Side-chain swaps in a minibinder against GTP cyclohydrolase 1

The target is GTP cyclohydrolase 1 from Sulfolobaceae, and the binder is a helical protein of 78 residues. Nothing here has been tested at the bench: all structures and effects on binding are computed.

Target sequence: MEQESLNQERLVEEIAKRVKEILQLIGEDTEREGLKETPERVAKALLEMTSALRSPQPYIKVFSLAENENSSVEDQIVLVKDISFSSLCEHHLLPIIGKVHVAYVVGKSGKVAGLSKIIRLVNYYASRPQIQERLVEQIAEAIMKSDIQPKGVMVIGDALHMCTYVRGVKDREASLISLSTRGIFSTKPSLKSQVFRLINTSKKSSTFL

Starting design: GSDALFRFFERKANKLRDPADRRHVLRILELARPFDEQDMISYIFQYLVGFLRAAAARGQLDPEDSDFDEFDELLRRF

Folding the sequences together gives this model.
Amino acid sequence: MEQESLNQERLVEEIAKRVKEILQLIGEDTEREGLKETPERVAKALLEMTSALRSPQPYIKVFSLAENENSSVEDQIVLVKDISFSSLCEHHLLPIIGKVHVAYVVGKSGKVAGLSKIIRLVNYYASRPQIQERLVEQIAEAIMKSDIQPKGVMVIGDALHMCTYVRGVKDREASLISLSTRGIFSTKPSLKSQVFRLINTSKKSSTFL
Amino acid sequence: GSDALFRFFERKANKLRDPADRRHVLRILELARPFDEQDMISYIFQYLVGFLRAAAARGQLDPEDSDFDEFDELLRRF
Repeated sequence: MEQESLNQERLVEEIAKRVKEILQLIGEDTEREGLKETPERVAKALLEMTSALRSPQPYIKVFSLAENENSSVEDQIVLVKDISFSSLCEHHLLPIIGKVHVAYVVGKSGKVAGLSKIIRLVNYYASRPQIQERLVEQIAEAIMKSDIQPKGVMVIGDALHMCTYVRGVKDREASLISLSTRGIFSTKPSLKSQVFRLINTSKKSSTFL
Repeated sequence: GSDALFRFFERKANKLRDPADRRHVLRILELARPFDEQDMISYIFQYLVGFLRAAAARGQLDPEDSDFDEFDELLRRF
């Protein structure tokens, strides 16, 4: 723990040095007030956004809703919607920000995961250079292999990629929607439709122009 | 805290002439709010100030709203 803290401080210092050098190479005055602290801020943010490269996947702790095989739990859909995520696009190292929705169908085990465990898993896979399609695939696979033992998993990502405005198409309104399914969600289209309806039941239309 | 920076960007967004530019800034602020205490938020704020400077260069802000010295001051205190 103490050695890892010292390594983090050293990484921040070394990355900040390189960021300052990059700013100088592109022609900026790194001593101007607006840029004095920028190298350190960028270094801290970059290390935060890539933290999963230096840590193991978190354990998905589960619990049983029924102590005596209650069939009313099996086959239920659990949806954790509107999980905020941020990631780093591996093509340009620019931010991706948006929402992930995670659904699974409770299996014979009757086991479910706490809300915070699903959110932590999403943020773990987001905290690295990413492609949004890979992100949703990795989350789906991790949940499918977890102690939840679900009959199926469905993961939806809906995010803005800042590079689409800054570099390429310059579209200020487009978002990327990605979908990954496992198990029963891959074979029963009605289940997918049900999840999409549940995701949309509480959206505020005035918030999303 | 970051609240002052969020309010700064909201004020600038509401001064933008182009509705699409305004919606872009406000949508990013909404999506970024959950991360307001994380280091990555400064990365989002740097993107937004760059977007606003570019918009000002295109005439999307009045001259009195095209000065971003306040951002530098707020960021130093953040």

The starting design lays its third helix against a helical stretch of the target, from Arg41 to Met49, and reaches across to target Met162 and Val166. Its second helix and the following loop cover target strands that include Ser84 to Ser86, Ile97 and Leu160. Binder Asp18 and Asp21 form salt bridges with target Arg172, while the fourth helix meets target Glu33, Gly34 and Arg41. Each design below alters the running best, which at first is this starting design.

1. The swap D39F replaces a third-helix aspartate that rests on target Lys44 and Ala45, with its backbone hydrogen-bonded to the similarly charged Glu48. The design ranks about the same and is not kept. Phe39 preserves that bond and adds packing on Glu48, but binder Arg27 and Leu75 lose hydrogen bonds, which may offset any relief of charge repulsion.

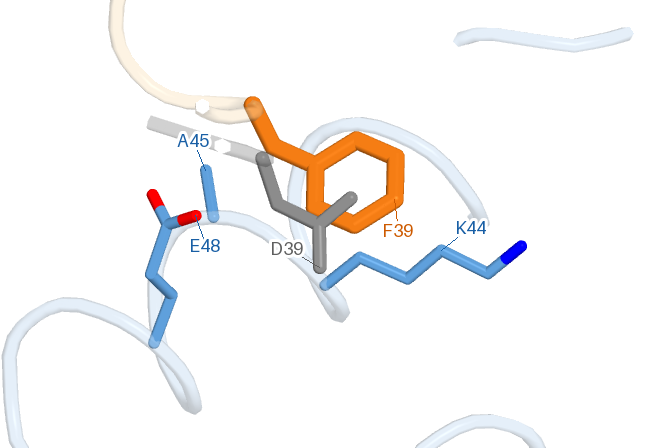
D39F beside target Lys44, Ala45 and Glu48, with the old side chain in gray, the new one in orange and target residues in blue. Each close-up shows one of several predicted models, with close polar atoms joined by dashes; the discussion ignores those that don't recur across predictions.

2. This design combines F35N, L75S and F78Q. Binder Phe35 covers target Ser84, Phe85 and Ser86, while Leu75 leans on target Arg41 and Phe78 grazes it. Together the swaps are expected to hurt, and they are dropped. The binder cannot be placed reliably. Trading hydrophobic side chains for polar ones probably costs packing, though no single swap can be blamed.

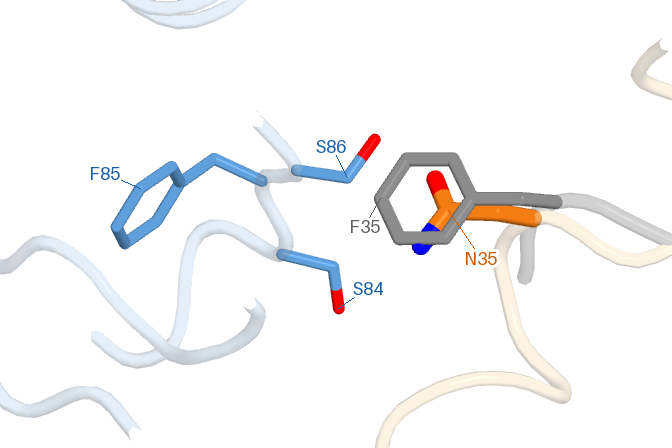
F35N with target Ser84, Phe85 and Ser86.

3. I28A trims a second-helix isoleucine that sits against target Ile97 and Met162. Predicted binding is essentially unchanged, so Ile28 stays. The alanine only brushes those residues and target Leu160, suggesting that the interface depends little on bulk here.

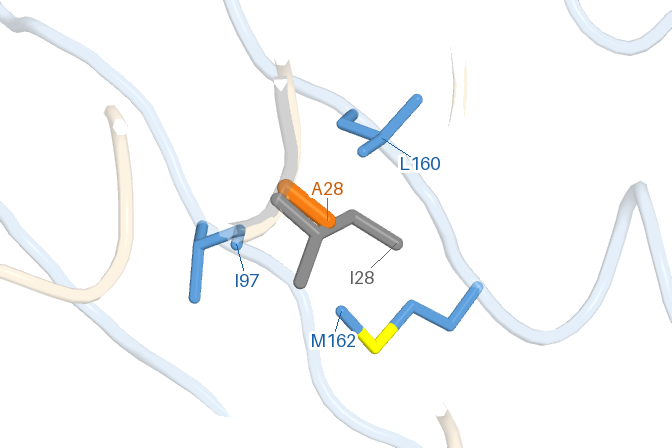
I28A near target Ile97, Leu160 and Met162.

4. F35G, on its own, removes the loop phenylalanine lying across target Ser84, Phe85 and Ser86. The design ranks worse and is set aside. No dependable pose emerges. The ring may anchor the loop to the target strand, and glycine could also make the loop more flexible.

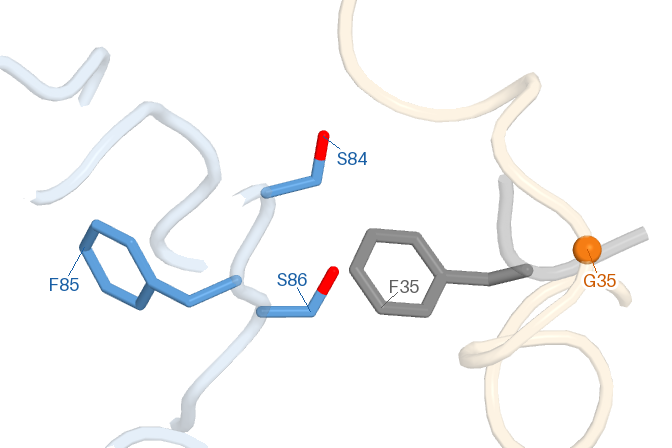
F35G against target Ser84, Phe85 and Ser86.

5. In the fourth helix, L75W enlarges a leucine that meets target Arg41 through packing and a backbone hydrogen bond. This design is predicted to bind better and becomes the running best. Trp75 retains both contacts and adds hydrogen bonds to target Thr38 and the backbone of Gly34. Tryptophan likely suits the spot because it offers both a broad face for the arginine and a ring NH for a polar partner.

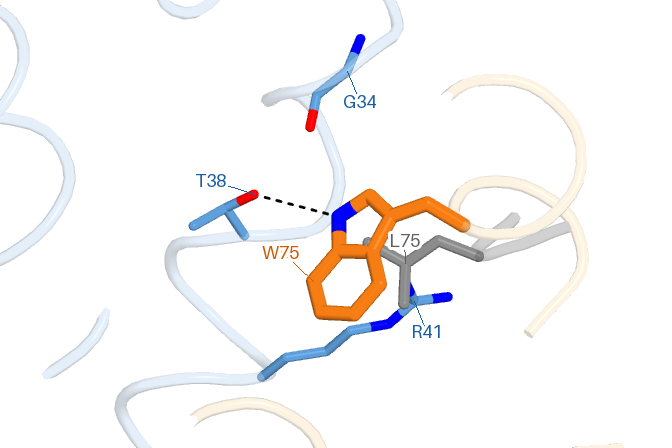
L75W among target Gly34, Thr38 and Arg41.

6. Next door, R76N replaces an arginine that lies against target Glu33 and forms a salt bridge with it. The ranking holds steady, and Arg76 is retained. Asn76 hydrogen-bonds to the side chain and backbone of Glu33, so one polar interaction seems to stand in for another.

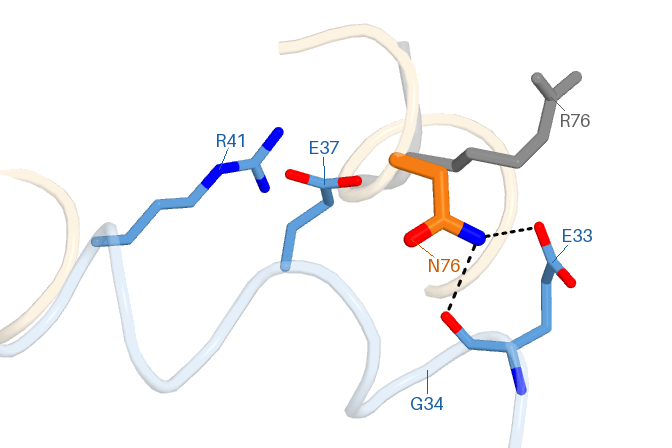
R76N with target Glu33, Gly34, Glu37 and Arg41.

7. Y47H changes a third-helix tyrosine nestled against target Met162, Tyr165 and Val166. The result is far inferior by the score and is discarded. The pose is too uncertain to read contacts from, but a smaller, more polar ring plausibly covers this hydrophobic patch poorly.

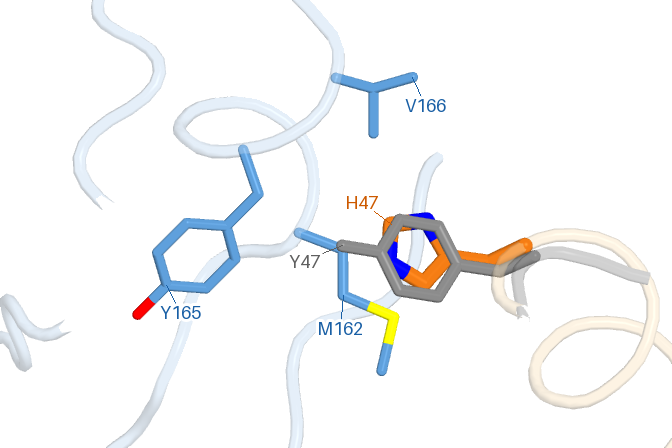
Y47H facing target Met162, Tyr165 and Val166.

8. M40R replaces a methionine that touches target Met49 and Ser86 and bonds through its backbone to Glu48. The swap is expected to help and joins Trp75 in the running best. Arg40 keeps the backbone bond and the Met49 contact, forms a salt bridge with Glu48, and hydrogen-bonds to the side chain and backbone of Ser86. Its long stem probably does the work of methionine while its charged tip satisfies nearby polar groups. Some contacts elsewhere lapse, including the bond from Trp75 to target Gly34.

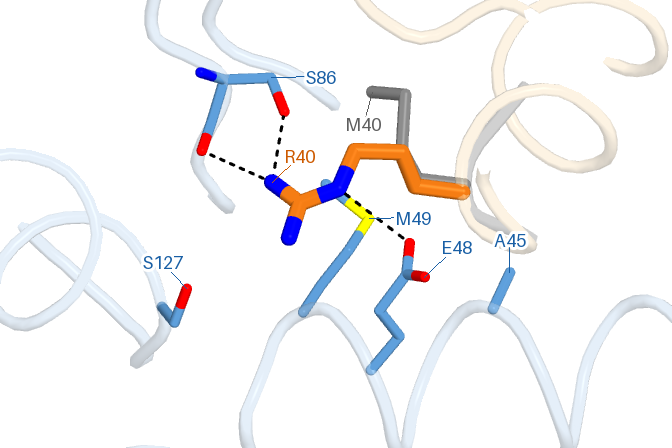
M40R amid target Ala45, Glu48, Met49, Ser86 and Ser127.

9. A20W, R40Y and D72N come together. Binder Ala20 skims target Arg172 and Glu173, Arg40 engages target Glu48, Met49 and Ser86, and Asp72 rests on target Gly34. The design ranks far worse, and none of its swaps is kept. It yields no trustworthy pose. Losing the Arg40 salt bridge is a plausible cause, but the other swaps may contribute.

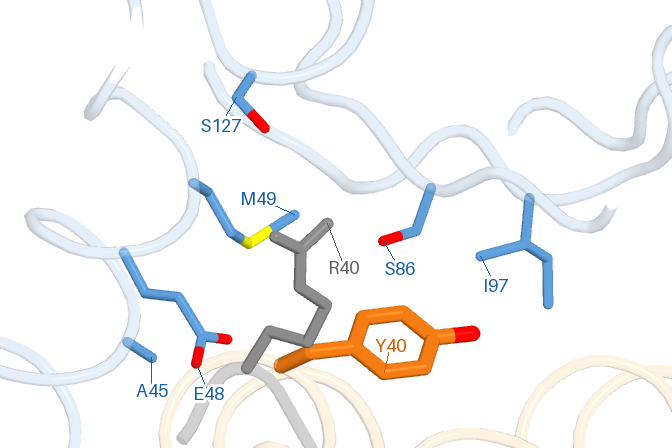
R40Y, overlaid on the earlier design's pose, with target Glu48, Met49, Ser86 and Ser127.

10. S42T, Y43L and Q46L all fall in the third helix. Binder Ser42 grazes target Arg41, and Gln46 hydrogen-bonds to target Thr38. Tyr43 contacts target Met49, Leu88, Leu93 and Pro95 and bonds to the Leu93 backbone. The combination is superior by the score, and all three swaps enter the running best. Thr42 now presses on target Arg41 and Val42, Leu43 sits on Val42, Ala45 and Met49, and Leu46 makes only light contact. Binder Arg40 gains a hydrogen bond to target Ser127, and Ile44 settles against target Pro95 and Met162. A closer fit between the helices may explain the gain, though the credit cannot be divided.

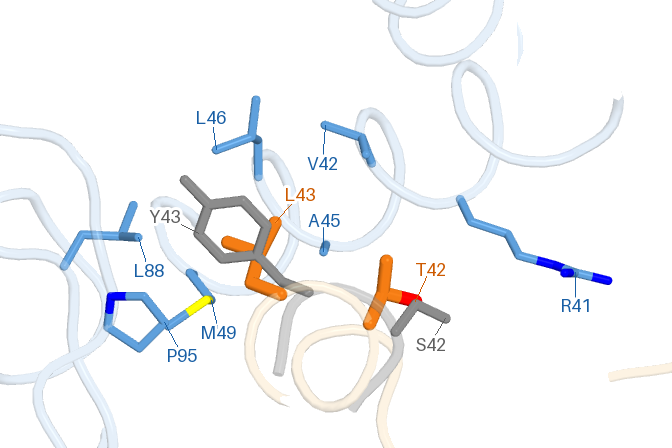
Y43L and S42T with target Arg41, Val42, Ala45, Met49, Leu88 and Pro95.

11. F35K puts lysine in place of the ring over target Ser84, Phe85 and Ser86. The design is predicted to bind far worse, so Phe35 remains. Lys35 still reaches Ser84 and Phe85 and hydrogen-bonds to target Asn123, but it leaves Ser86, and binder Asp39 and Arg40 lose their backbone bonds to target Glu48. Taken with the glycine result, this suggests that the ring helps seat the loop and the adjoining helix.

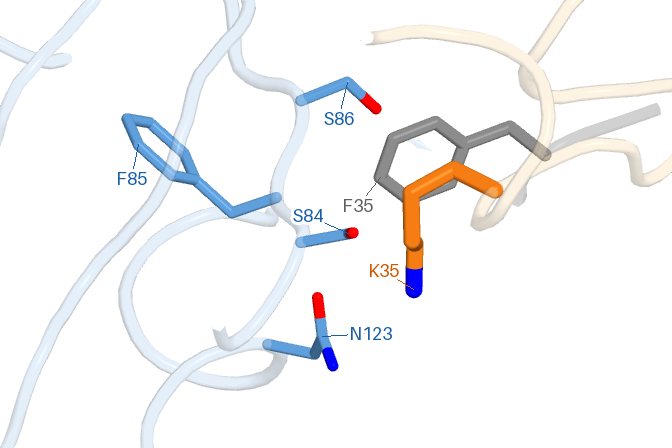
F35K near target Ser84, Phe85, Ser86 and Asn123.

12. R77N changes a fourth-helix arginine in glancing contact with target Arg41. The design ranks level with the running best, which stands. Asn77 has no persistent contact with the target, consistent with a position that contributes little.

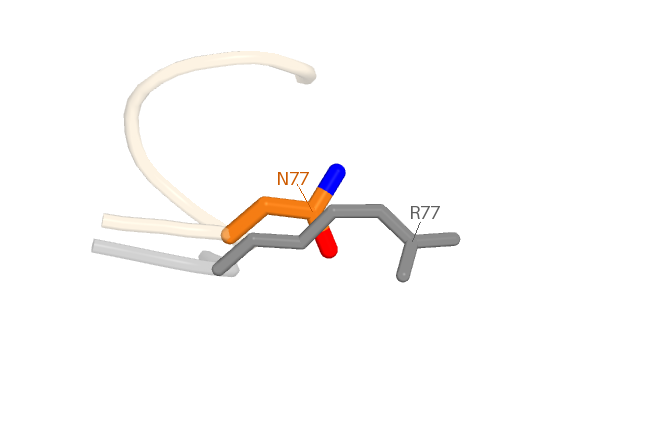
R77N, with no target residue near enough to draw.

13. R40M returns to methionine where arginine pairs with target Glu48 and hydrogen-bonds to Ser86 and Ser127. This is expected to hurt, and Arg40 stays. Met40 keeps the backbone bond to Glu48 and touches target Met49 and Ser86, but the salt bridge and side-chain hydrogen bonds vanish. That supports the charged tip as the source of arginine's advantage.

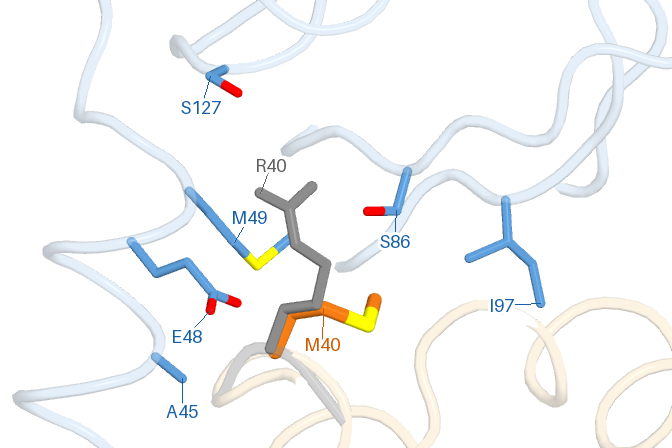
R40M with target Glu48, Met49, Ser86 and Ser127.

14. L43W enlarges the leucine resting on target Val42, Ala45 and Met49. The design ranks worse and is not carried forward. Trp43 gives up Ala45, reaches target Leu88 and Pro95, and bonds to the Leu93 backbone, much as tyrosine does. These contacts do not explain the decline by themselves, although a large ring may fit less comfortably here.

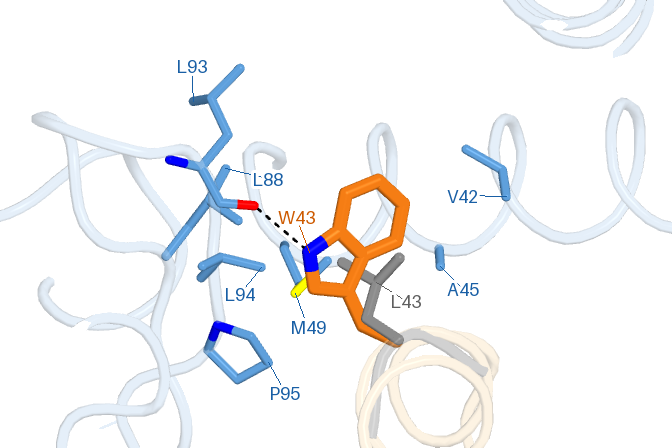
L43W among target Val42, Ala45, Met49, Leu88, Leu93 and Pro95.

15. D39W replaces the aspartate that now lies against target Lys44 and Glu48, its backbone still bonded to the latter. Predicted binding is far worse, and the swap is dropped. Trp39 contacts target Ala45, Glu48 and Met49, and both it and binder Arg40 lack the backbone bond to Glu48. Since phenylalanine is tolerated in the starting design, the likely problem is displacement of the backbone by a still larger ring.

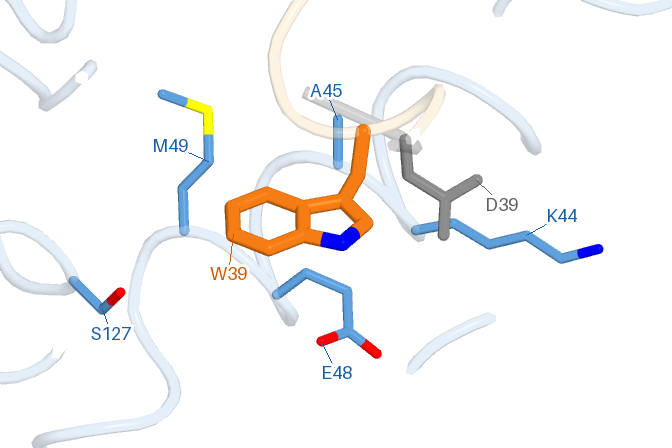
D39W beside target Lys44, Ala45, Glu48, Met49 and Ser127.

16. W75L restores leucine where tryptophan leans on target Arg41 and hydrogen-bonds to Thr38. By the score the design is inferior, leaving Trp75 in place. Leu75 holds on to Arg41 but cannot make the Thr38 bond. Binder Arg40 also loses target Ser127 and Thr42 loses target Val42, so tryptophan may steady the interface beyond its own site.

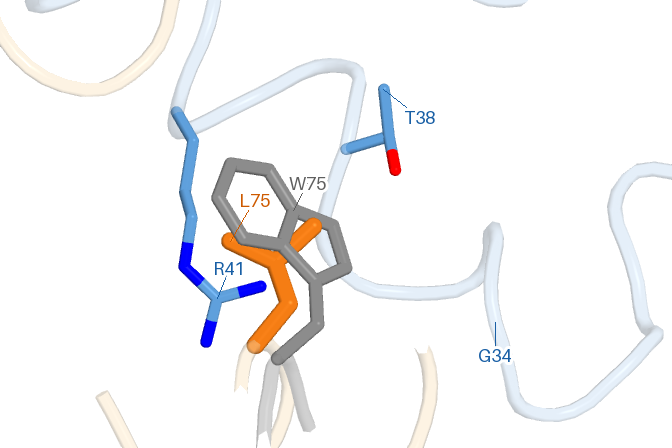
W75L with target Gly34, Thr38 and Arg41.

17. This design joins L31A, E73D and W75F. Binder Leu31 covers target Ile97, Gly98 and Leu160, Glu73 lies near the like charge of target Glu33, and Trp75 engages target Thr38 and Arg41. It ranks worse, and the running best is unchanged. Ala31 touches target Ile97 and Phe208, Asp73 has no lasting contact, and Phe75 keeps only the backbone bond to Arg41. The Ser127 and Val42 contacts disappear just as with W75L, hinting that phenylalanine cannot replace tryptophan, though the swaps are not separated.

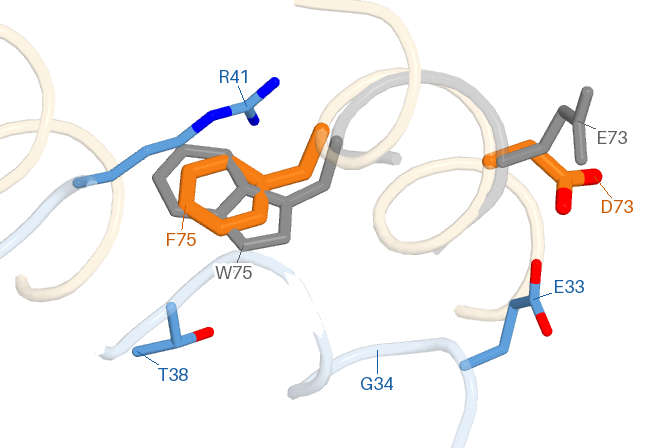
W75F and E73D near target Glu33, Gly34, Thr38 and Arg41.

18. R27L, D39I and F78D are made together. Binder Arg27 brushes target Leu160, Asp39 meets target Lys44 and Glu48, and Phe78 rests on target Arg41. The set is expected to hurt and is not adopted. Leu27 lies against target Leu160 and Phe208, Ile39 touches Lys44, Ala45 and Glu48 without the backbone bond, and Asp78 trades packing on Arg41 for a backbone bond. The losses at binder positions 39 and 78 could both matter, but neither is isolated.

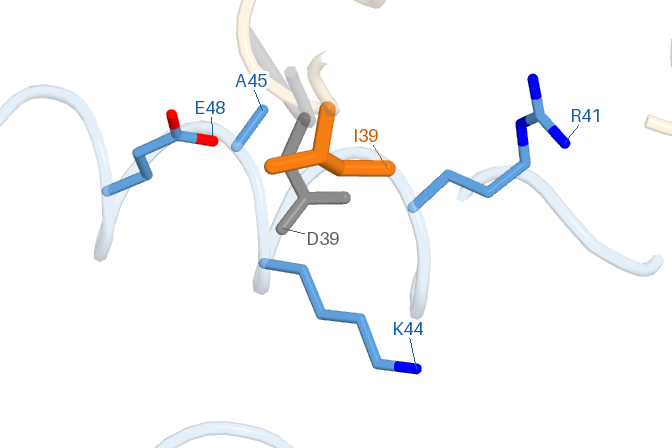
D39I with target Arg41, Lys44, Ala45 and Glu48.

The overall best is design 10, which carries M40R, S42T, Y43L, Q46L and L75W. It ranks far better than the starting design, and its interface is predicted with confidence.

Final sequence: GSDALFRFFERKANKLRDPADRRHVLRILELARPFDEQDRITLIFLYLVGFLRAAAARGQLDPEDSDFDEFDELWRRF

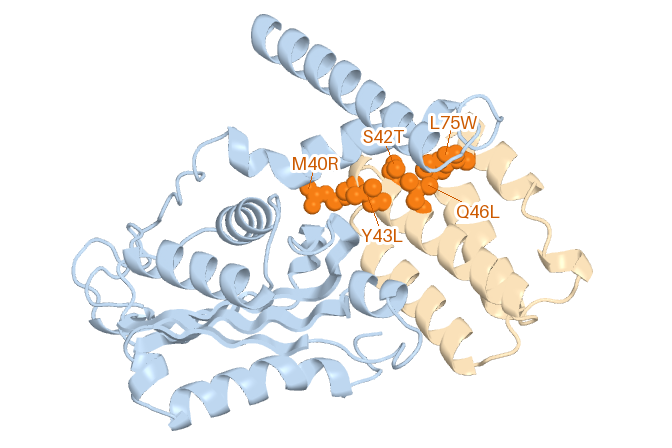
The final complex, with the target in pale blue, the binder in pale orange and side chains that differ from the start as orange spheres.

Against this target, the predictions favor side chains that combine packing with polar bonds at binder positions 40 and 75. Arginine at 40 links target Glu48, Ser86 and Ser127, while tryptophan at 75 lies on target Arg41 and bonds to Thr38. Both are supported by single swaps in each direction. The predictions also favor keeping binder Phe35 over the target strand at Ser84 to Ser86, and Tyr47 on the hydrophobic patch of target Met162, Tyr165 and Val166. Along the target helix, binder Thr42, Leu43 and Leu46 are preferred as a group.

The choices to avoid, as modelled, are glycine or lysine at binder position 35, histidine at 47, and tryptophan at 39 or 43. Designs that lose the backbone bond from position 39 to target Glu48 all rank worse, so that geometry appears worth preserving. Binder positions 28, 76 and 77 look more forgiving, although each has been tried with only one alternative.